Side-chain swaps in an antibody Fv against a Tepidiphilus macro domain-containing protein

The target was a macro domain-containing protein from Tepidiphilus: MSQDDGITFHPDGSIPQHGEVFAFGANLAGRHGGGAAAEAVRRFGAQMGVGWGYMGTPPRHSFAIPTLDENFEVLPLEEIKRYVERFIQFVAEHPQLRFFITRVGCGIAGYRDEQIAPLFRPLIAIGRCSFAEQWRPYLLEG

The starting Fv, numbered sequentially along each chain, was: VH: QVQLVQSGAEVKKPGASVKVSCKAFGYTFTSYGIHWVRQAPGQGLEWVGWIRNRKGLTNYAQKFQGRVTMTRDTSISTAYMELSRLRSDDTAVYYCARFPLEFEHLDIWGQGTMVTVSS VL: DIQMTQSPSSVSASVGDRVTIACRASESIYSQLNWYQQRPGKAPQLLIYAADNLQSGVPSRFSGSGSGTDFTLTINSLQPEDFATYYCQQLSDNRITFGGGTKLEIK

Here is the predicted structure of the unmutated complex.
């Protein structure tokens, strides 16, 4: 699919329109001051001081995925991968939720799309997710 | 009082290098980063790059990649920008500006350092 | 990189006037836009951060609005010290770009 069965794509920097969980890159201290993290606090129920997990209630809800430690130092990719695996488990366990996934780790953390996007590939089979357009070649390629 | 104080004006010939300093006062230097922004005479603001002060992570504008090096000395709360292989079109005022790590706004600016590159 | 288009490039106004300056991003940047004032011969100063948050010490006659791609800075009841150049700046993608500036001139 340009939108595979249950998968869609959105312009980077846009916001969910249908009450999806806003999944964003965070620091472990939960200091959500900029980018998608600030938007999550402003609109999607994220809480200052909380750097991991599901926050808020539908339709204003979000999920923090750590990409920076409490000092804003970049987490190693292997550590981010473990957080992403736990996020994927959360998606699988909540079939009533739909997810709007930002370019996690590709802002302040500085990872390239080709480094991060493949970590989310298992979600293609699960569905119910929207990803940034820039991730399309790295999620759907072969 | 929170402030950034920059080194004095420099006059350089083409092909030389310049190193501008930016000393921080009144705050925890390692909890912030420094942007470097330049302004040629009569022109707008142009981003050069940033450095995060704690571990020295840097990000440079593509235009300056290969010619700029940003460093810091946390023991004296000072950031540095070195620009090499200077050309006449590098003539500008060079500003340092602080940014909080959780925000990327430039809340405190240094006074600027005029760098003049002429034959 | 995200391009920032600022308009107008200059505006003439009188003390007491209301002035609006626009900034458009080439891509959506949420509310991640800052406004700076630069008086002649001085360093820029932060006015507004994250589209609509007034920086400490900035007079309440300044306000910002917008999200997505379209942003405005409004100055109500211009004062003599407000004649300066104004810049917007995006911060959504770890790399900064500034608008081209709007020069606000007296009459």
């Amino acid at each position: 699919m340009s939108q595979d069965d249950g998968i869609t794509f959105h312009p980077d920097g846009s916001i969910p329109q249908h009450g999806e969980v806003f999944a964003f890159g965070a620091n472990l201290a939960g200091r959500h001051g900029g980018g998608a993290a600030a938007e999550a606090v402003r609109r999607f129920g994220a809480q200052m001081g909380v750097g991991w997990g599901y926050m808020g209630t539908p339709p204003r809800h979000s999920f923090a995925i750590p990409t920076l430690d409490e000092n804003f130092e970049v987490l190693p990719l292997e550590e981010i991968k473990r957080y992403v695996e736990r996020f994927i488990q959360f998606v699988a366990e909540h079939p009533q939720l739909r997810f709007f996934i930002t370019r996690v780790g590709c802002g302040i953390a500085g990872y390239r799309d080709e480094q991060i996007a493949p970590l989310f590939r298992p979600l293609i089979a699960i569905g119910r997710c929207s990803f940034a357009e820039q991730w399309r070649p790295y999620l759907l390629e072969g | 009082q929170v402030q950034l104080v920059q080194s004095g004006a420099e006059v350089k010939k083409p092909g030389a290098s310049v190193k501008v300093s930016c000393k921080a006062f009144g705050y925890t230097f390692t909890s912030y980063g420094i942007h470097w922004v330049r302004q040629a005479p009569g022109q707008g603001l142009e981003w050069v790059g940033w450095i995060r002060n704690r571990k020295g992570l840097t990000n440079y504008a593509q235009k300056f990649q290969g010619r700029v090096t940003m460093t810091r000395d946390t023991s004296i709360s000072t950031a540095y920008m070195e620009l090499s292989r200077l050309r006449s079109d590098d003539t500008a005022v060079y500003y340092c500006a602080r940014f909080p790590l959780e925000f990327e706004h430039l809340d405190i600016w240094g006074q600027g350092t005029m760098v003049t590159v002429s034959s | 990189d995200i391009q920032m288009t600022q308009s107008p490039s200059s505006v003439s106004a009188s003390v007491g006037d209301r002035v609006t300056i626009a900034c458009r991003a080439s891509e959506s940047i949420y509310s991640q836009l800052n406004w700076y004032q630069q008086r002649p011969g001085k360093a820029p100063q932060l006015l507004i951060y994250a589209a609509d948050n007034l920086q400490s010490g900035v007079p309440s006659r300044f306000s910002g609005s917008g999200s997505g791609t379209d942003f405005t800075l409004t100055i109500n009841s211009l004062q003599p010290e407000d004649f300066a150049t104004y810049y917007c700046q995006q911060l959504s993608d770890n790399r900064i770009t500034f608008g081209g500036g709007t020069k606000l001139e007296i009459k």

All structures and effects described here were computed, not measured in an experiment.

Step 1. The variant with heavy-chain Pro100 to Asp was predicted to be strongly affinity-enhancing. The starting design could not be placed on the target reliably, so there were no earlier contacts to compare. Asp100, in CDR-H3, made no lasting contact itself, which suggests an indirect effect: removing proline's backbone constraint may have let the loop take a more suitable shape. This variant became the current lead.

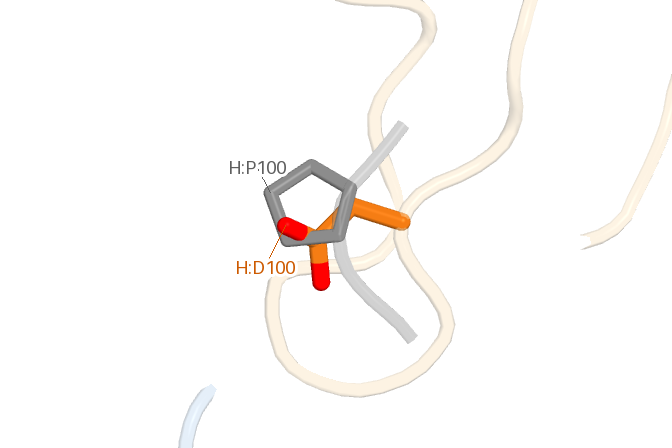
Heavy-chain Pro100 to Asp, with the old side chain in gray and the new one in orange; target residues, blue in the close-ups, are too distant to appear here. Each close-up shows one of several predicted models, with close polar atoms joined by dashes; the text goes by what most predictions agree on, which may be fewer bonds.

Step 2. Carrying heavy-chain Glu102 to Leu, the Fv was expected to be a far weaker binder than the current lead. In CDR-H3, Glu102 lay against target Arg31 and Phe72 and formed a salt bridge with the arginine. Leucine kept that packing and a backbone hydrogen bond to target Gly34, and it added contact with target Gly33. It could not pair with a charge, however, which probably accounted for part of the drop. Glu102 stayed.

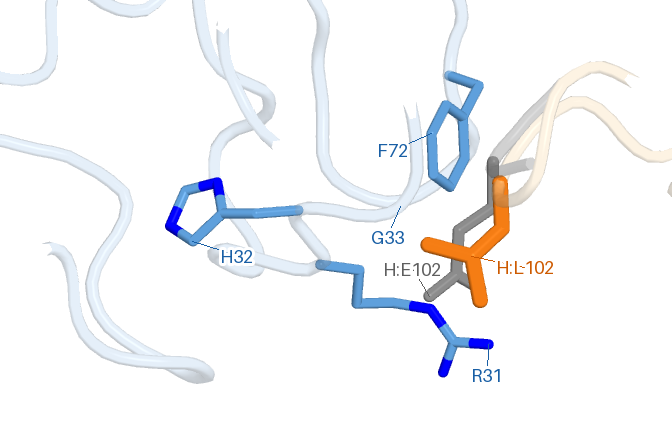
Heavy-chain Glu102 to Leu, with target Arg31, His32, Gly33 and Phe72.

Step 3. Per the model, heavy-chain Arg52 to Tyr probably impaired recognition of the target. This CDR-H2 arginine had rested against target Ile108 and hydrogen-bonded to its backbone, whereas tyrosine found no stable partner. A rigid ring probably could not reproduce the reach of arginine's flexible hydrogen-bond donor. A new hydrogen bond from light-chain Ser67 to target Arg43 did not compensate, and the swap was dropped.

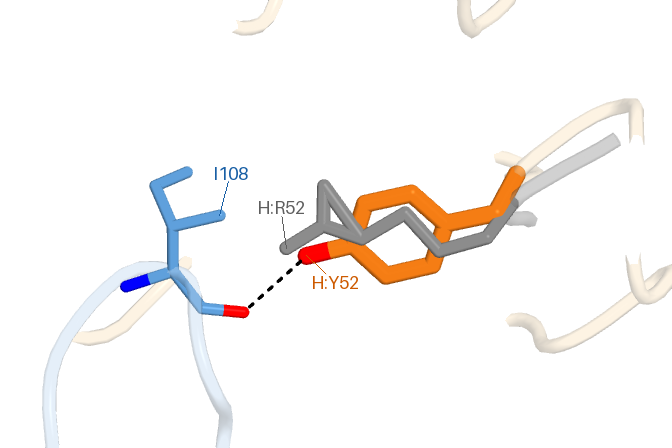
Heavy-chain Arg52 to Tyr, with target Ile108.

Step 4. In the heavy-chain Glu102 to Ser variant, predicted recognition was poorer than in the current lead. Serine still touched target Phe72, and its backbone hydrogen-bonded to target Gly33 as well as Gly34, but all contact with target Arg31 was gone. Both replacements at this position lost the salt bridge, pointing to a need for negative charge. The added backbone bond may explain why serine cost less than leucine. Glutamate was retained.

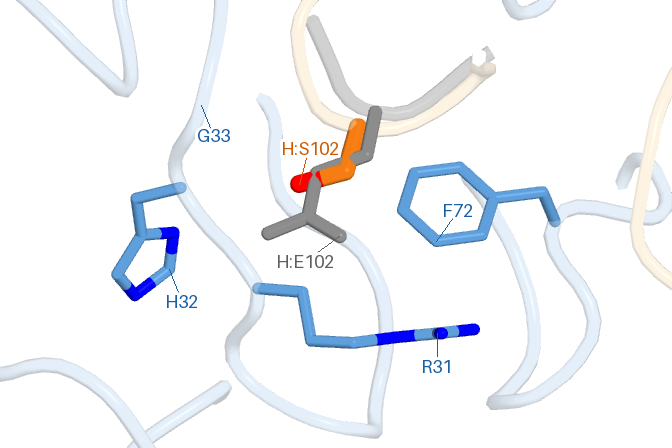
Heavy-chain Glu102 to Ser, with target Arg31, His32, Gly33 and Phe72.

Step 5. As I read the prediction, heavy-chain Arg52 to Phe was a loss for binding. The ring settled against target Glu73 and gave up arginine's contacts with target Ile108, having no side-chain donor for the hydrogen bond. Light-chain Asn94 also lost its bond to the backbone of target Gly107. The hold on this target loop seemed to loosen, and the current lead stood.

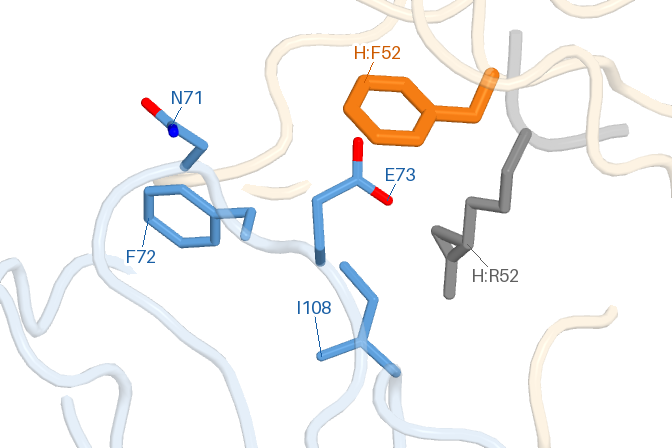
Heavy-chain Arg52 to Phe, with target Asn71, Phe72, Glu73 and Ile108.

Step 6. Within the light chain, Asp93 to Leu decreased the computed affinity. This CDR-L3 aspartate had formed a salt bridge with target Arg103 while sitting near the similarly charged target Asp12. Leucine only grazed target Arg103 and Cys106. The salt bridge was apparently worth more than relief from any repulsion, and Asp93 was kept.

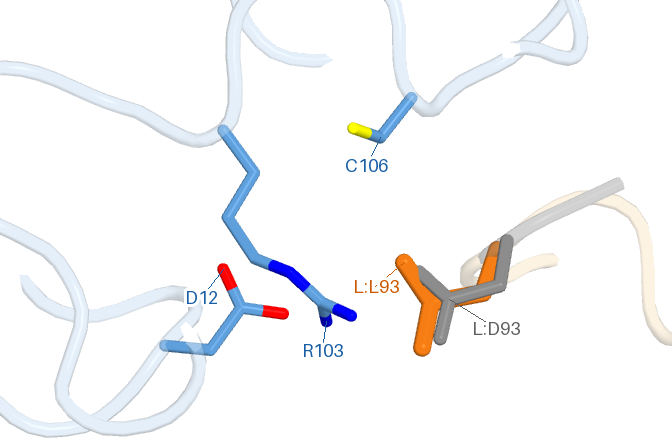
Light-chain Asp93 to Leu, with target Asp12, Arg103 and Cys106.

Step 7. The variant with heavy-chain Arg52 to Val was modelled as strongly affinity-lowering. Short, branched valine held no persistent contact with the target, and new packing between heavy-chain Glu102 and target Gly33 did not rescue it. Tyrosine, phenylalanine and valine all lost arginine's hold on target Ile108, the likely common cause, although the contacts did not explain why valine fared worst. Arg52 remained.

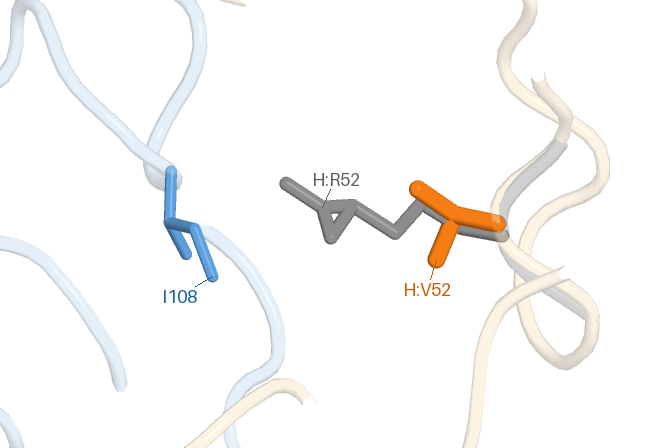
Heavy-chain Arg52 to Val, with target Ile108.

Step 8. Carrying light-chain Gln32 to Asn, the Fv was predicted to bind about as well as the current lead. The shorter amide in CDR-L1 preserved the hydrogen bond to the backbone of target Gly35 and also leaned on that residue, while light-chain Tyr30 gained contact with target Ser14. Either amide seemed able to do the job. The swap was not carried forward.

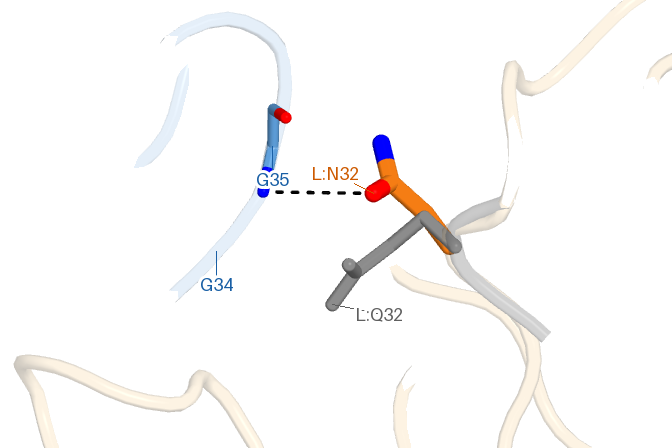
Light-chain Gln32 to Asn, with target Gly34 and Gly35.

Step 9. According to the model, light-chain Leu91 to Phe probably enhanced recognition. Leucine in CDR-L3 had only brushed target Ile108, whereas the larger ring sat against it. Heavy-chain Trp50 also met that isoleucine, and heavy-chain Glu104 left it. Surrounding a hydrophobic side chain with aromatic rings plausibly drove the gain. Further off, heavy-chain Glu102 gained contact with target Gly33, and light-chain Asp93 no longer lay close to target Asp12. Phe91 joined heavy-chain Asp100 in the current lead.

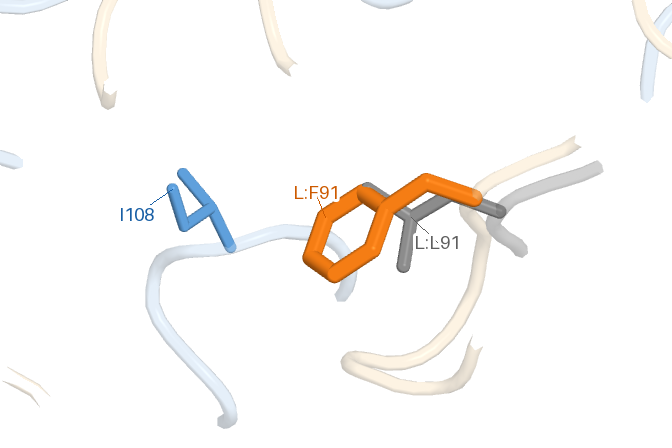
Light-chain Leu91 to Phe, with target Ile108.

Step 10. In the heavy-chain Leu57 to Asp variant, computed recognition was better. The CDR-H2 leucine had made no consistent contact, and aspartate landed near target Glu73, a pairing of like charges that did not explain the gain. The benefit may have been indirect, since heavy-chain Arg52 now touched target Glu73 and heavy-chain Phe99 met target Ile108. Meanwhile, light-chain Asn94 lost contact with that isoleucine, and light-chain Glu27 approached the acidic target Asp12. Asp57 was added to the current lead.

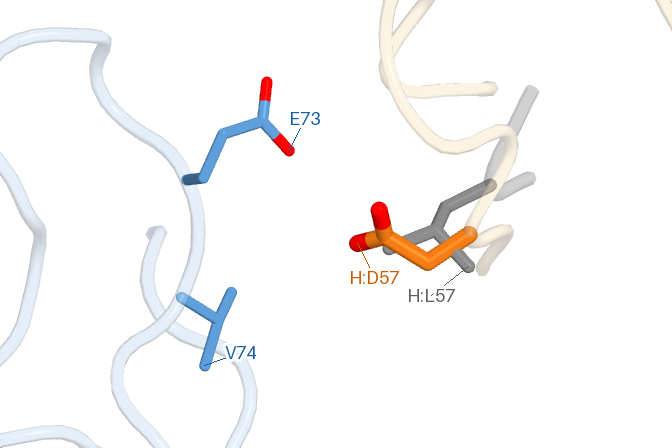
Heavy-chain Leu57 to Asp, with target Glu73 and Val74.

Step 11. On my reading of the model, heavy-chain Phe99 to Val was a large loss for binding. The CDR-H3 ring had pressed against target Ile108, and valine seemed too small to reach it. The disturbance spread to CDR-H2, where heavy-chain Arg52 lost both a hydrogen bond to the backbone of target Phe72 and its contact with target Glu73. Phe99 may therefore have helped seat the neighbouring loop too, and it was kept.

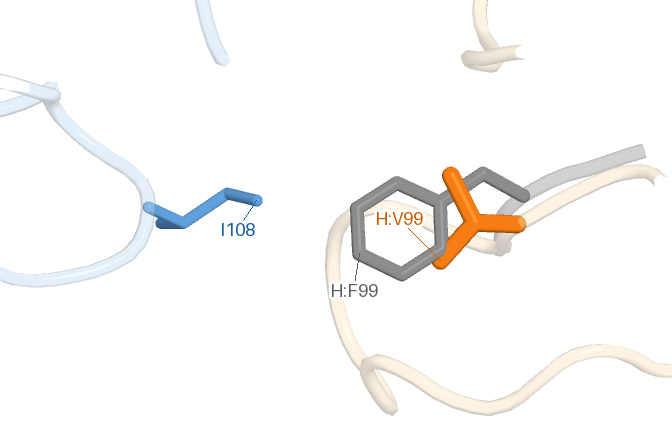
Heavy-chain Phe99 to Val, with target Ile108.

Step 12. Within the heavy chain, Phe103 to Leu did not appreciably alter the predicted affinity. Both side chains lay against target Gly33, so this CDR-H3 contact appeared not to require a ring. Heavy-chain Glu104 regained contact with target Ile108, while heavy-chain Glu102 lost its contact with target Gly33. The current lead was unchanged.

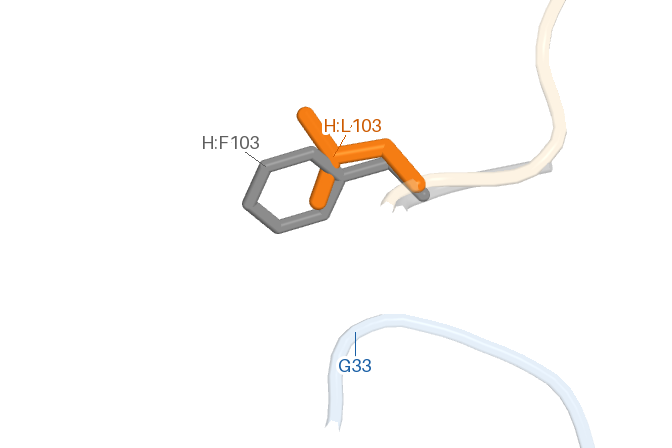
Heavy-chain Phe103 to Leu, with target Gly33.

Step 13. Light-chain Gln32 to Asn, now made on the updated lead, was predicted to be affinity-preserving. Here glutamine touched target Gly34 and Gly35. Asparagine gave up the former but kept the latter, including the hydrogen bond to its backbone, and light-chain Tyr30 gained a hydrogen bond to the backbone of target Ser14. As in step 8, the amide's length seemed to matter little. Gln32 stayed.

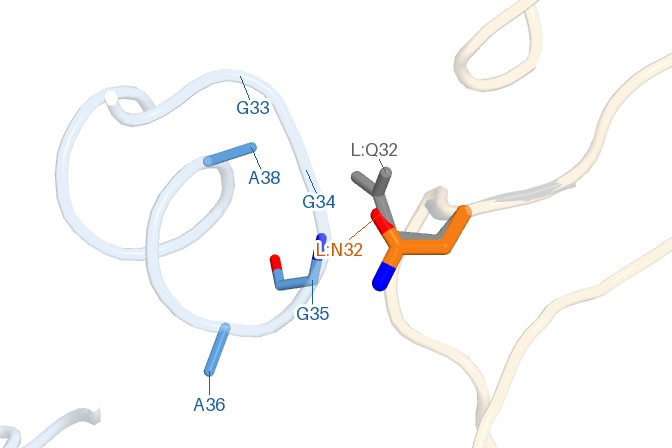
Light-chain Gln32 to Asn, with target Gly33, Gly34, Gly35, Ala36 and Ala38.

Step 14. With heavy-chain Phe103 to Tyr, the Fv was expected to bind much like the current lead. Tyrosine covered target Gly33 as phenylalanine had, and its hydroxyl added no bond to the target. Together with the leucine result, this suggested that several bulky side chains could serve against the glycine's exposed backbone. The swap was not adopted.

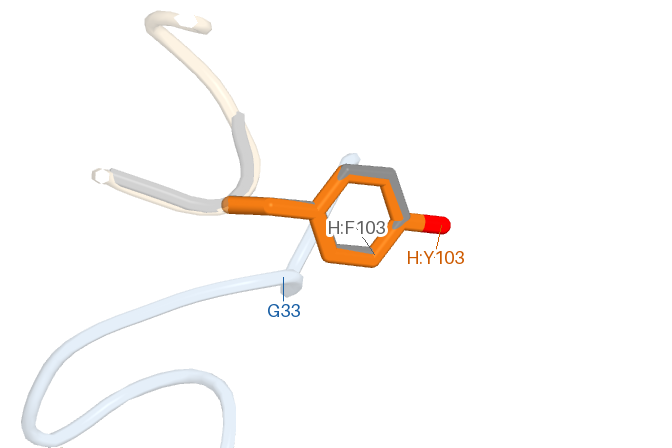
Heavy-chain Phe103 to Tyr, with target Gly33.

Step 15. Per the model, light-chain Ser31 to Asn probably left recognition intact. The CDR-L1 serine had hydrogen-bonded to target Arg42, whereas asparagine simply rested against that helix residue. Either the bond contributed little or the new packing made up for it. Ser31 remained in the current lead.

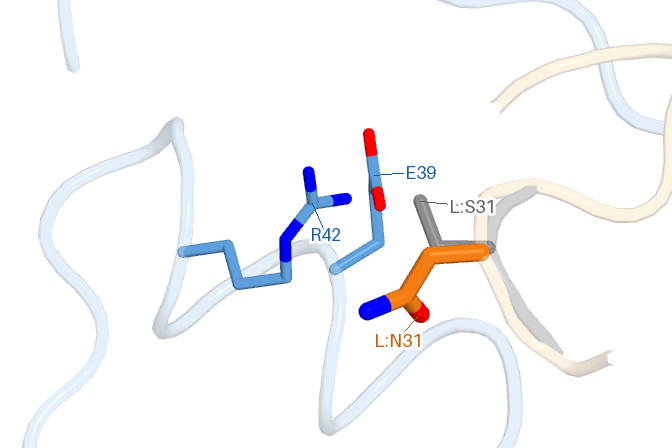
Light-chain Ser31 to Asn, with target Glu39 and Arg42.

Step 16. In the heavy-chain Arg54 to Tyr variant, modelled recognition was poorer. This CDR-H2 arginine had lain along target Asn71 and Glu73 and formed a salt bridge with the glutamate. Tyrosine kept only the packing with Glu73, and heavy-chain Arg52 lost its own contact with that target residue. A neutral ring was probably a poor substitute for a positive charge beside a carboxylate. The swap was dropped.

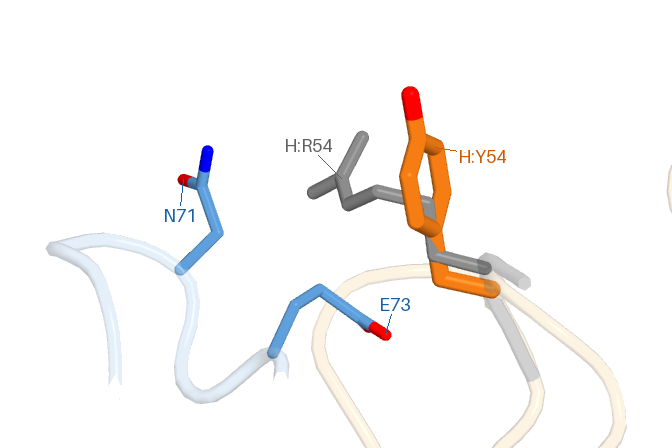
Heavy-chain Arg54 to Tyr, with target Asn71 and Glu73.

The best design overall combined heavy-chain Pro100 to Asp, heavy-chain Leu57 to Asp and light-chain Leu91 to Phe. Its interface was modelled with confidence, and it was predicted to bind far better than the start.

Its sequence was: VH: QVQLVQSGAEVKKPGASVKVSCKAFGYTFTSYGIHWVRQAPGQGLEWVGWIRNRKGDTNYAQKFQGRVTMTRDTSISTAYMELSRLRSDDTAVYYCARFDLEFEHLDIWGQGTMVTVSS VL: DIQMTQSPSSVSASVGDRVTIACRASESIYSQLNWYQQRPGKAPQLLIYAADNLQSGVPSRFSGSGSGTDFTLTINSLQPEDFATYYCQQFSDNRITFGGGTKLEIK

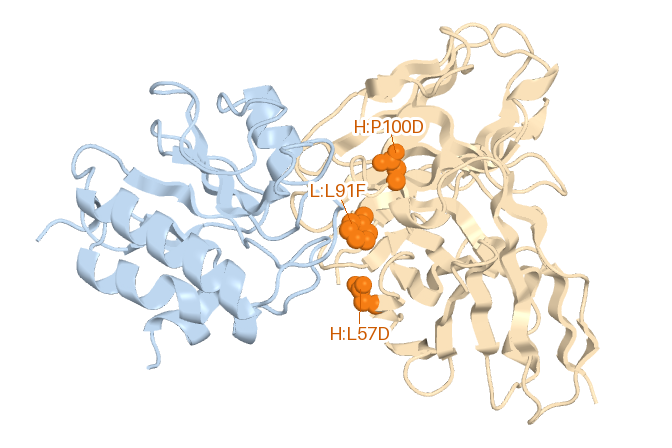
The whole final complex, with the target in pale blue, the binder in pale orange and the side chains that differ from the start as orange spheres.

The predictions favored a binder that surrounded target Ile108 with large hydrophobic side chains: heavy-chain Trp50, Phe99 and Leu101, and light-chain Phe91. Phenylalanine outperformed the smaller alternative at both positions tested. Light-chain Tyr30 covered a separate patch that included target Ile15, Phe22 and Ala36, though it was never varied.

Around this core, the predictions favored specific polar partners. These were an acid at heavy-chain 102 for target Arg31, an acid at light-chain 93 for target Arg103, arginine at heavy-chain 54 for target Glu73, and arginine at heavy-chain 52 for the backbone of target Phe72 and Ile108. Aspartate was preferred at heavy-chain 57 and 100, probably for indirect reasons. There was more freedom at heavy-chain 103 (Phe, Leu or Tyr), light-chain 32 (Gln or Asn) and light-chain 31 (Ser or Asn). The predictions argued against proline at heavy-chain 100, smaller side chains around target Ile108, and neutral replacements for heavy-chain Arg52 or any of the salt-bridging residues.